# Shaping an antibody Fv against a Burkholderiaceae RNA-binding protein

The starting design is an antibody Fv that lies across the strands and adjoining loops of an RNA-binding protein from Burkholderiaceae, possibly a single domain of it. All structures and binding effects here are a prediction model's presumably sensible guesses, and none has been measured.

Target: MAELLLINVEEHARDDEVGAFLTRYGFPLFDSIERVPAGIGDPIALLRFSTLSSVALYTLRARIDHMSWRGRSIRAHILPDRKV

Starting design: VH: EVQLVESGGGLVQPGGSLRLSCAASGFSFIGSLINWVRQAPGKGLEWVGEILVLVKSSTTHYAESVKGRFTISRDDSKNSLYLQMNSLKTEDTAVYYCARLDYAWLLKYLGQSPADPWGQGTTVTVSS VL: DIVMTQTPLSLSVTPGQPASISCKSSQSLLDGNGEELLNWVLQKPGQSPQRLIYEASNRLSGVPDRFSGSGSGTDFTLKISRVEAEDVGVYYCMQQLNVYTFGQGTKLEIK

Predicted starting complex, target first:
Amino acid sequence: MAELLLINVEEHARDDEVGAFLTRYGFPLFDSIERVPAGIGDPIALLRFSTLSSVALYTLRARIDHMSWRGRSIRAHILPDRKV
Amino acid sequence: EVQLVESGGGLVQPGGSLRLSCAASGFSFIGSLINWVRQAPGKGLEWVGEILVLVKSSTTHYAESVKGRFTISRDDSKNSLYLQMNSLKTEDTAVYYCARLDYAWLLKYLGQSPADPWGQGTTVTVSS
Amino acid sequence: DIVMTQTPLSLSVTPGQPASISCKSSQSLLDGNGEELLNWVLQKPGQSPQRLIYEASNRLSGVPDRFSGSGSGTDFTLKISRVEAEDVGVYYCMQQLNVYTFGQGTKLEIK
């Protein structure tokens, strides 16, 4: 299970719209998404992909990191693998 | 302003259970990566586990030494996290801290407080 | 799994003099995002720990600029350019790449 954290995703974008955006840039459909609205910091989304290795996800991350989407500059980070 | 306060430590026999609390003030746990870290008497720091708190769910991870025995949970109504410790062993004797130890890049992008809040610690003694 | 080894384990320094602490990891701490996931933590006597440095070289807010971190891969260093009495305590390196593990600690004392 690979985990992608998107920072500064436009808060009113629906989850299916986020998925469509990502598939346009080569991502598979996410298995799950969880949103945290803006508070002191930027809004975040955590996405999980069962069909990607972490290595593959890093390649795809580079395509969308710093991209402007819906008027927001998105940052993308891959959570480090926590399995010991 | 931003504070974490642990509570619930005490004396317990081996094989027993104990629940520690970590209460936040000045910030919400939602969107935070919170860690439990312990320190045995006269020893160094040891990571116990983490929770990333999301709106509907949480992602948790544990040190191998406590996996299957310890569980981190949340109580949003009290802005609190719990560390449920089961099947306690004498080697679990320590001061337990909760701390916001986000990934370094989260600190940059999420506008988190510049200081990492750590609680003052709560002491757990596992002894017969 | 990632073992963190600190040297020295104890350091006695005259006020105003520099101090240097080494931390070596059993594997590279460079993640796939290009970040060095190495932190420095200080525990002053009788106090809770506090993080000083993240991503090997970045000071947290409120940390004096006499503290500096450097290094990459497996070799990291914390330097204090001029040690002050308030700097006494135990310094730990901590990796965040795969679980979290701490070094053994380096006790800094004033002589």

Binder residues carry H: or L: for the heavy or light chain, and target residues have no prefix. Numbering runs sequentially along each chain rather than following an antibody scheme.

CDR-H2 meets E34 through H:L54 and the backbones of H:V55 and H:K56. CDR-H3 lays H:W105 over L5, H77 and L79, and H:Y109 against I7, R75 and H77. R82 forms a salt bridge with H:E50 and is surrounded by H:H61, H:Y103 and L:Y100. From CDR-L1, L:N33 hydrogen-bonds to the backbone of I78. Each step is compared with the baseline, the best design up to that point.

## Step 1: H:I30F/L:N33F

H:I30F/L:N33F ranks lower than the start and is dropped. H:I30, in CDR-H1, originally grazes V36, while L:N33 contacts H77 and I78. The variant cannot be placed reliably. Phenylalanine lacks the amide that bonds to I78, a plausible cost, but either mutation could be responsible.

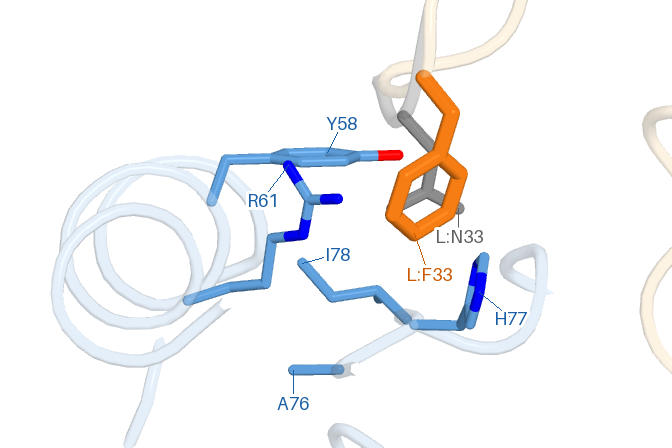
L:N33F, with the old side chain gray, the new one orange, and target residues Y58, R61, H77 and I78 blue. Here and below, any dashes link polar atoms that lie close in one sampled model; the text follows the consensus of the predictions, so the two can differ.

## Step 2: H:L54K/H:L106V

H:L54K/H:L106V is predicted to diminish binding, so both leucines stay. In the baseline, H:L54 rests against E34 and H:L106 just reaches L5. Lysine might seem a natural partner for E34, but no dependable pose emerges to show such a pairing or explain the loss.

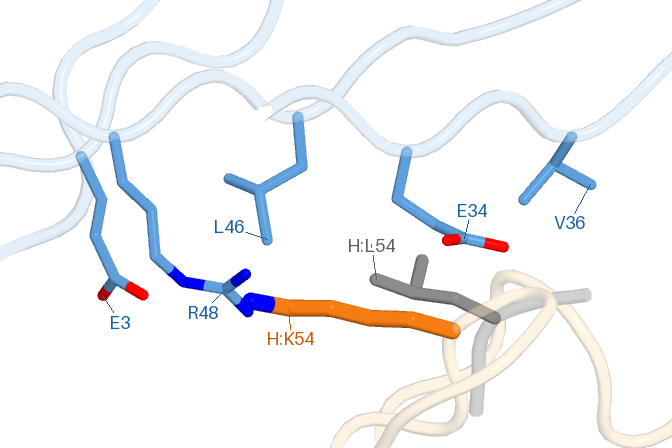
H:L54K, laid onto the earlier pose, near E34, L46 and R48.

## Step 3: H:Y109N/H:L110I

H:Y109N/H:L110I ranks about level with the baseline and is not kept. Asparagine retains I7 but trades R75 and H77 for G41 and D42, bonding to the D42 backbone. Isoleucine loses the leucine's backbone bond to G41 and its contact with I44. With some new light-chain contacts too, gains and losses seem to cancel.

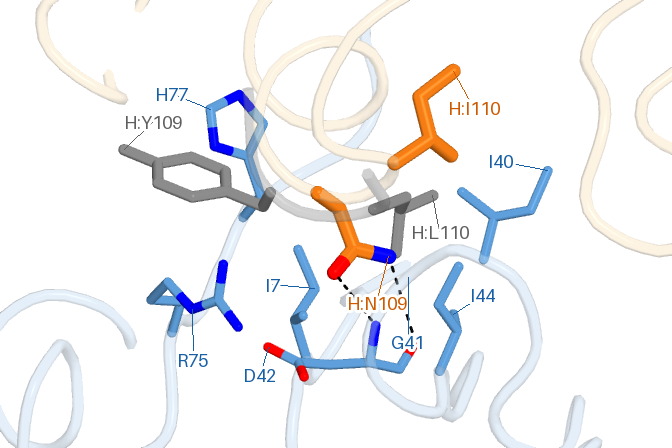
H:Y109N/H:L110I among I7, G41, D42, I44 and R75.

## Step 4: H:W105A

H:W105A is predicted to boost binding and becomes the baseline. Alanine keeps H77 but gives up L5 and L79, while L:N33 settles against I78. Losing contacts hardly explains a gain, so perhaps the bulky indole hinders the seating of neighbouring loops.

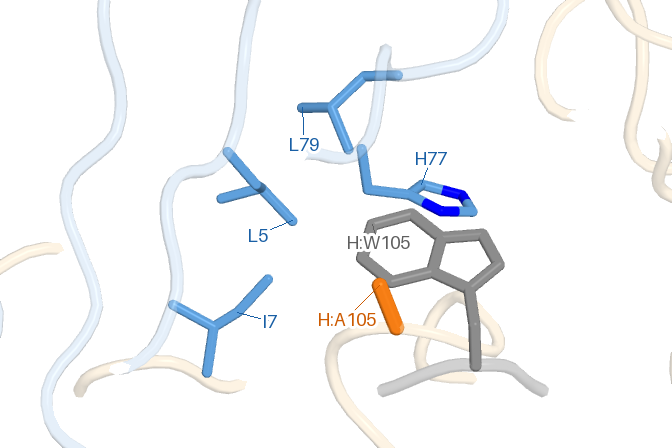
H:W105A facing L5, H77 and L79.

## Step 5: H:A104G/L:G32F

H:A104G/L:G32F leaves the modelled interaction much the same, and the baseline stands. Neither residue at H:104 engages the target consistently. Where L:G32 only skims Y58 and R61, phenylalanine covers I78 and the helix residues S54, V55 and Y58. L:N33 loses its contact with Y58, which may offset the new packing.

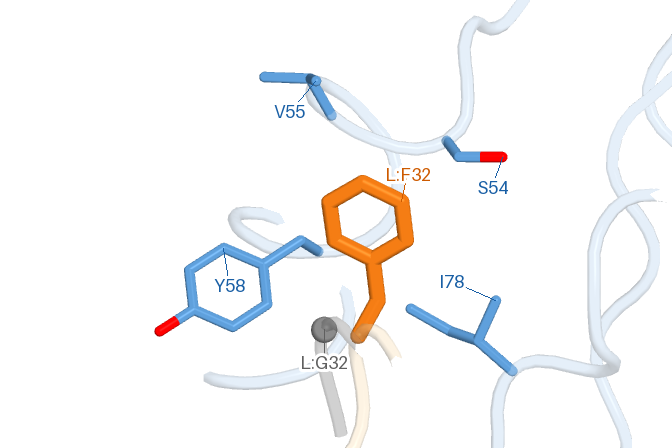
L:G32F beside S54, V55, Y58 and I78.

## Step 6: L:N33T/L:N98Q

L:N33T/L:N98Q scores far below the baseline and is discarded. L:N33 sits among Y58, H77 and I78, bonding to R61 and the I78 backbone, whereas L:N98 merely brushes D81, R82 and K83. The variant has no trustworthy pose. A short, branched threonine probably cannot reproduce those bonds, although its effect is not isolated.

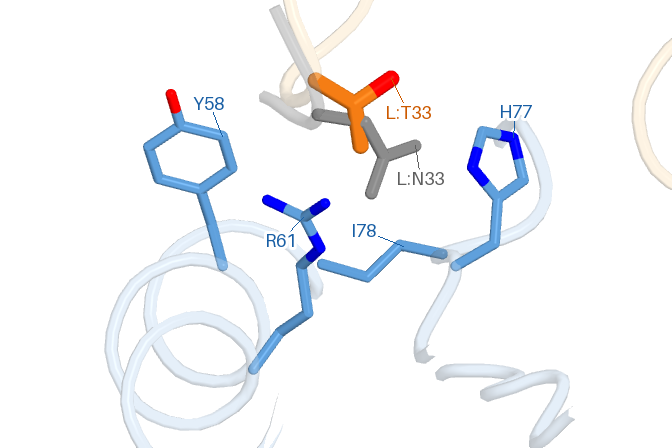
L:N33T with Y58, R61, H77 and I78.

## Step 7: H:L54R/H:S57H

With H:L54R/H:S57H the modelled interaction gets weaker, and neither is retained. H:L54 lies against E34 and L46, with H:S57 at the edge of E34. The new arrangement is too uncertain to read. As in step 2, a positive charge at H:54 accompanies a loss, but a second mutation clouds the cause.

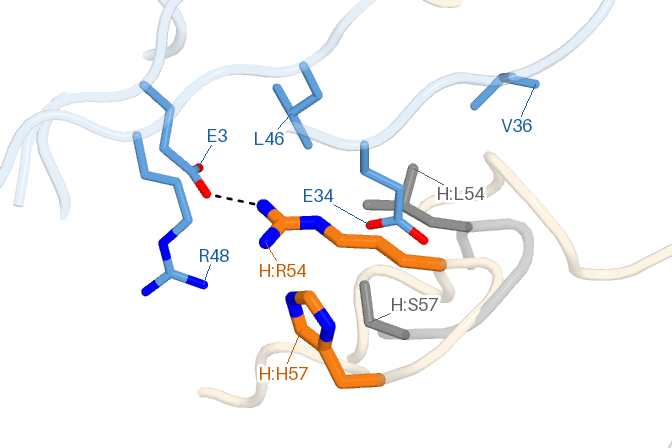
H:L54R/H:S57H near E34, V36, L46 and R48.

## Step 8: L:V99L

L:V99L scores about the same as the baseline and is left out. Both side chains only graze R82 from CDR-L3, and an added contact between L:N33 and R61 brings no evident benefit.

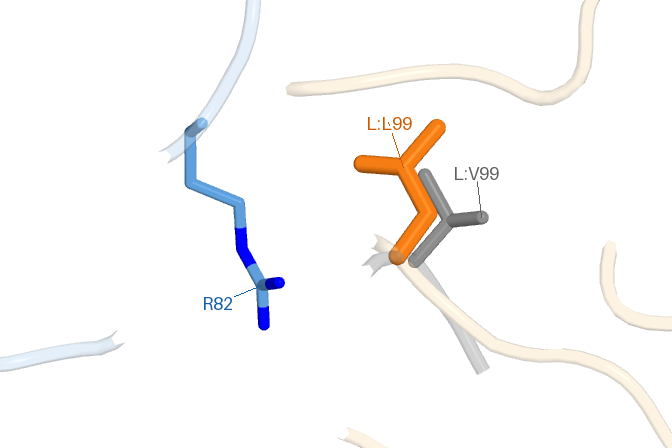
L:V99L next to R82.

## Step 9: H:Y109M

H:Y109M ranks lower, so tyrosine stays. Methionine keeps I7, adds I44 and moves the backbone hydrogen bond from D42 to G41, but loses R75. Since step 3 tolerates losing R75, the trouble may be that methionine offers no side-chain hydrogen bond in exchange.

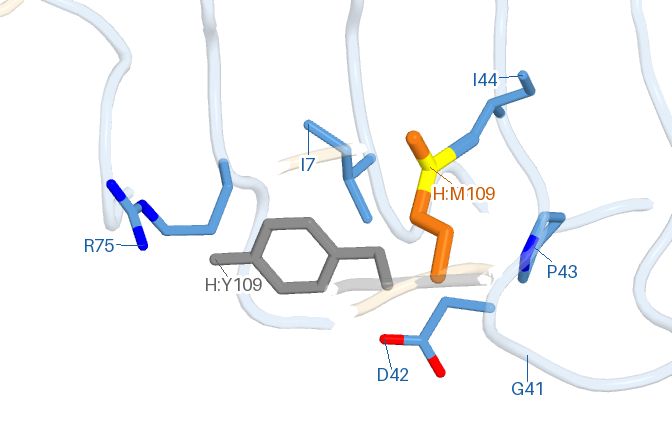
H:Y109M among I7, G41, D42, I44 and R75.

## Step 10: H:L54D

H:L54D is predicted to diminish binding sharply and is rejected. The leucine that lies on E34 and L46 is gone, and the complex no longer has a well-defined arrangement. A carboxylate would probably be repelled by E34 and cover L46 poorly. Alongside the lysine and arginine variants, this suggests a preference for nonpolar packing over either charge.

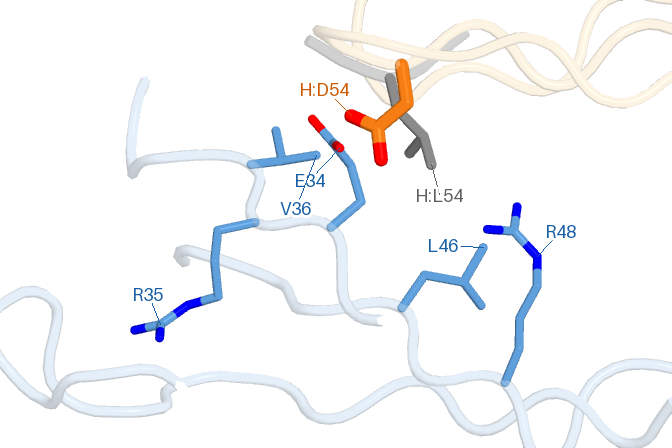
H:L54D, laid onto the earlier pose, near E34, V36 and L46.

## Step 11: H:V55P/L:V99L

H:V55P/L:V99L scores above the baseline, and both mutations carry forward. Proline replaces the valine's backbone hydrogen bond to E34 with packing against E34 and V36, and H:L106 gains I44. L:L99 still only grazes R82. Because L:V99L alone is neutral, proline is the likely contributor, perhaps by also stiffening CDR-H2.

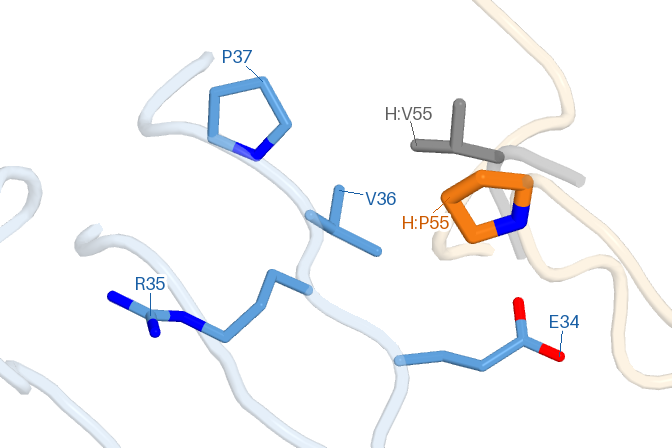
H:V55P alongside E34, R35, V36 and P37.

## Step 12: L:G32Y

L:G32Y leaves predicted binding essentially unchanged and is set aside. Glycine hardly reaches Y58, while tyrosine spreads over S54, V55, Y58 and I78. L:L99 closes on R82, but L:E35 loses a hydrogen bond to H77. As with phenylalanine, covering this patch does not appear sufficient.

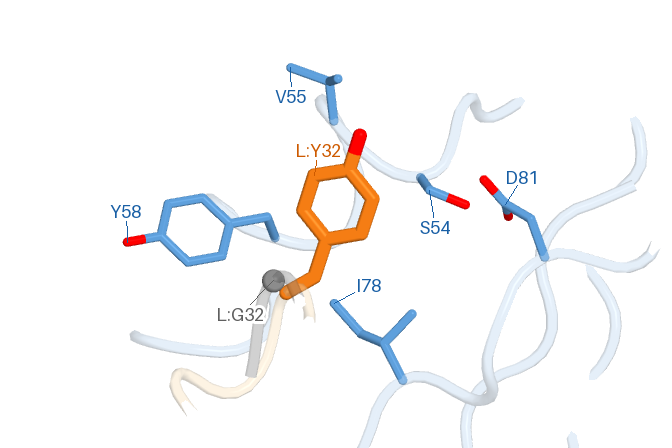
L:G32Y against S54, V55, Y58 and I78.

## Step 13: H:I30L/H:A105R/L:Y100R

H:I30L/H:A105R/L:Y100R weakens the modelled interaction and is dropped. H:L30 retains V36, but H:R105 leaves H77 for a glancing approach to D42, and L:R100 loses the tyrosine's light touch on R82. The pose shifts, making some new contacts while breaking the H:E50 salt bridge to R82 and the H:T59 bond to R48. The arginines may be ill suited, one for its bulk and the other for its charge near R82.

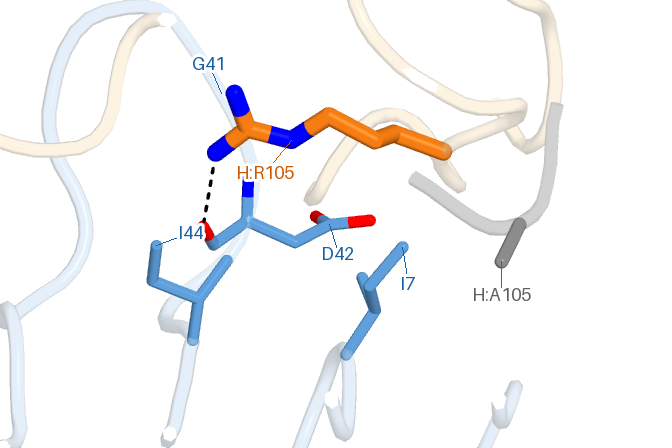
H:A105R near I7, G41, D42 and I44, with the old binder laid onto the new pose.

## Step 14: H:I30L

H:I30L alone ranks about even with the baseline, so isoleucine remains. Leucine loosens the contact with V36 at no apparent cost. This points to one or both arginines as the source of the previous loss.

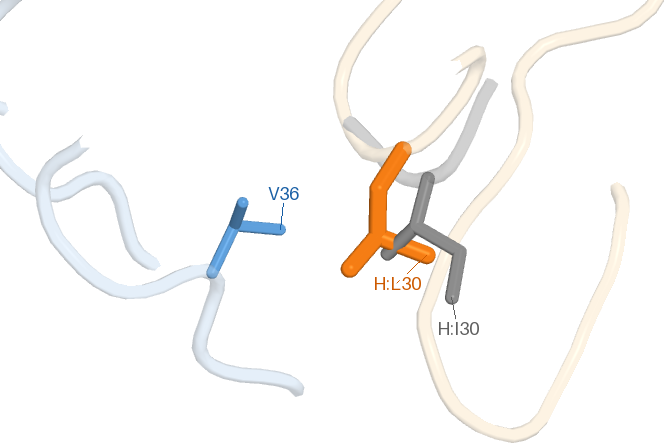
H:I30L beside V36.

## Step 15: H:L54I/L:L97W

H:L54I/L:L97W scores below the baseline and is not adopted. Isoleucine meets E34 and L46 as leucine does. In CDR-L3, tryptophan stays marginally in touch with P80 and loses a faint contact with R82. These small differences do not explain the result.

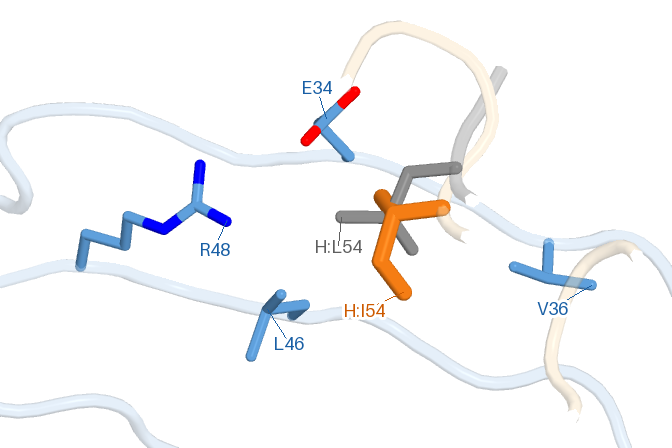
H:L54I with E34, V36, L46 and R48.

## Step 16: H:S57R

H:S57R is predicted to diminish binding, and serine is kept. Serine bonds to E34 through both backbone and side chain. Arginine forms a salt bridge with E34 but brings its charge close to R48. Despite gains elsewhere, H:I30 loses V36 and H:L106 loses I44. Repulsion and rearrangement plausibly outweigh the new ion pair.

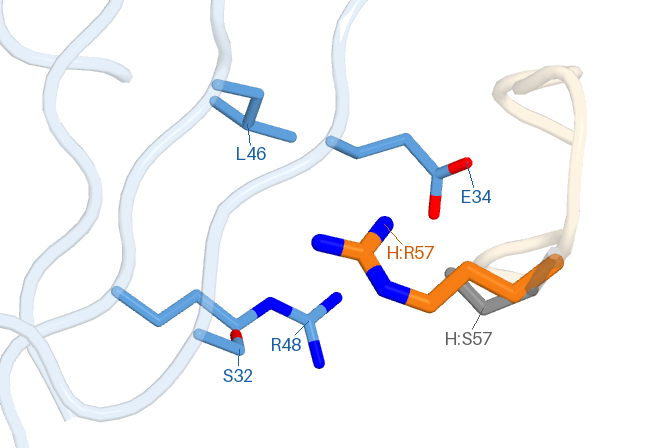
H:S57R near E34, L46 and R48.

## Step 17: L:G32Y/L:G34D

With L:G32Y/L:G34D the modelled interaction gets stronger, giving a new baseline. Tyrosine covers the same patch as in step 12, with the same changes elsewhere. The difference is aspartate, which rests against Y58 and hydrogen-bonds to it where glycine makes no lasting contact. That bond probably supplies the gain, though it may need the tyrosine beside it.

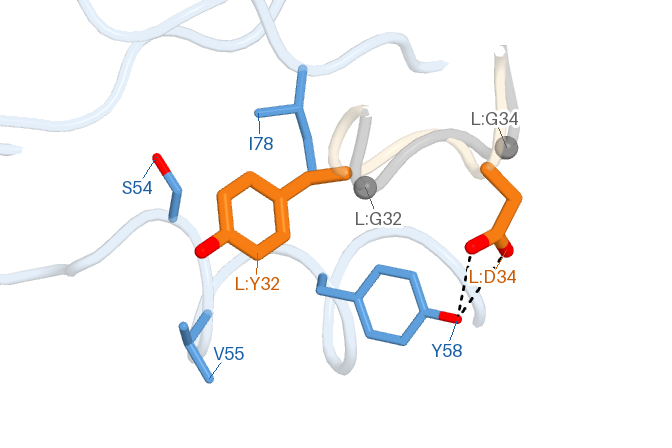
L:G32Y/L:G34D with S54, V55, Y58 and I78.

## Step 18: H:A104G/H:Y109R/H:L110T

H:A104G/H:Y109R/H:L110T ranks higher, and all three are kept. Arginine gives up the tyrosine's hold on I7 and R75, lies against I44, and bonds to the D42 backbone through both its backbone and side chain. Threonine fits against I40 and G41, where leucine only brushes G41 and I44. H:104 still makes no persistent contact. A closer fit to this target loop is a reasonable explanation, but no single mutation can take the credit.

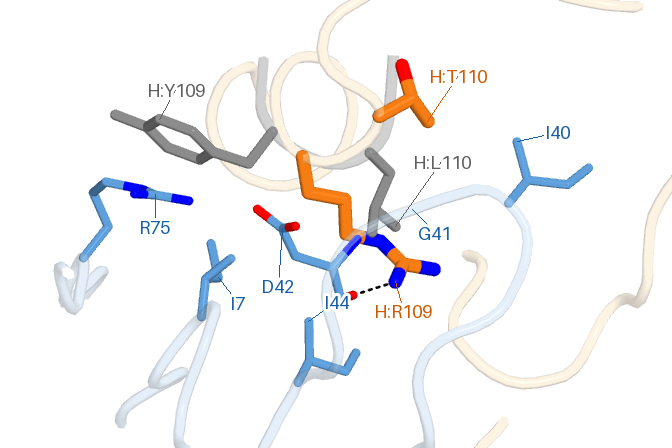
H:Y109R/H:L110T among I7, I40, G41, D42, I44 and R75.

## The resulting design

The design from step 18 is the best overall, ranking far higher than the start with a confidently predicted interface. It carries H:V55P/H:A104G/H:W105A/H:Y109R/H:L110T and L:G32Y/L:G34D/L:V99L.

Final design: VH: EVQLVESGGGLVQPGGSLRLSCAASGFSFIGSLINWVRQAPGKGLEWVGEILVLPKSSTTHYAESVKGRFTISRDDSKNSLYLQMNSLKTEDTAVYYCARLDYGALLKRTGQSPADPWGQGTTVTVSS VL: DIVMTQTPLSLSVTPGQPASISCKSSQSLLDYNDEELLNWVLQKPGQSPQRLIYEASNRLSGVPDRFSGSGSGTDFTLKISRVEAEDVGVYYCMQQLNLYTFGQGTKLEIK

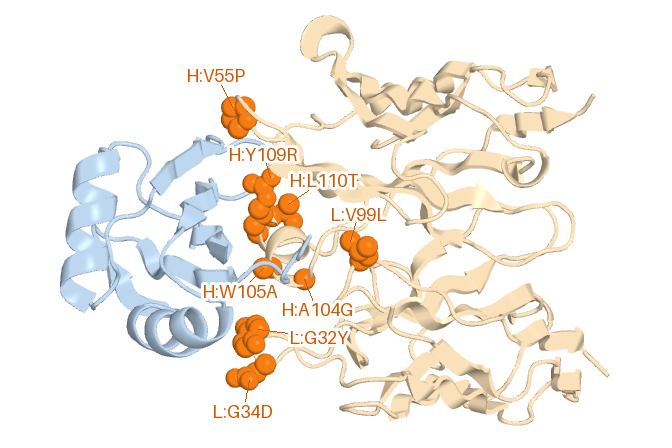
The whole final complex, with the target pale blue, the binder pale orange and side chains that differ from the start as orange spheres.

## What this target wants

Around E34, V36 and L46, the predictions favor leucine at H:54, proline at H:55 and a small hydrogen-bonding serine at H:57. In CDR-H3, they favor a small side chain at H:105 against H77, with H:L106 covering L5 and I44. Arginine at H:109 and threonine at H:110 suit the loop from I40 to D42, at least in combination with glycine at H:104.

On the light chain, the preferred design keeps the L:N33 amide bonded to R61, H77 and the I78 backbone, and pairs an aromatic ring at L:32 with an aspartate at L:34 that bonds to Y58. R82 stays salt-bridged to H:E50 and flanked by H:H61, H:Y103 and L:L99.

The predictions argue against charge at H:54, especially aspartate, and against arginine at H:57, bulk at H:105 and methionine at H:109. Replacing L:N33 also looks risky, though that evidence comes from paired mutations. A new salt bridge or a larger contact patch is worth weighing against the nearby charges and the existing contacts it may disturb.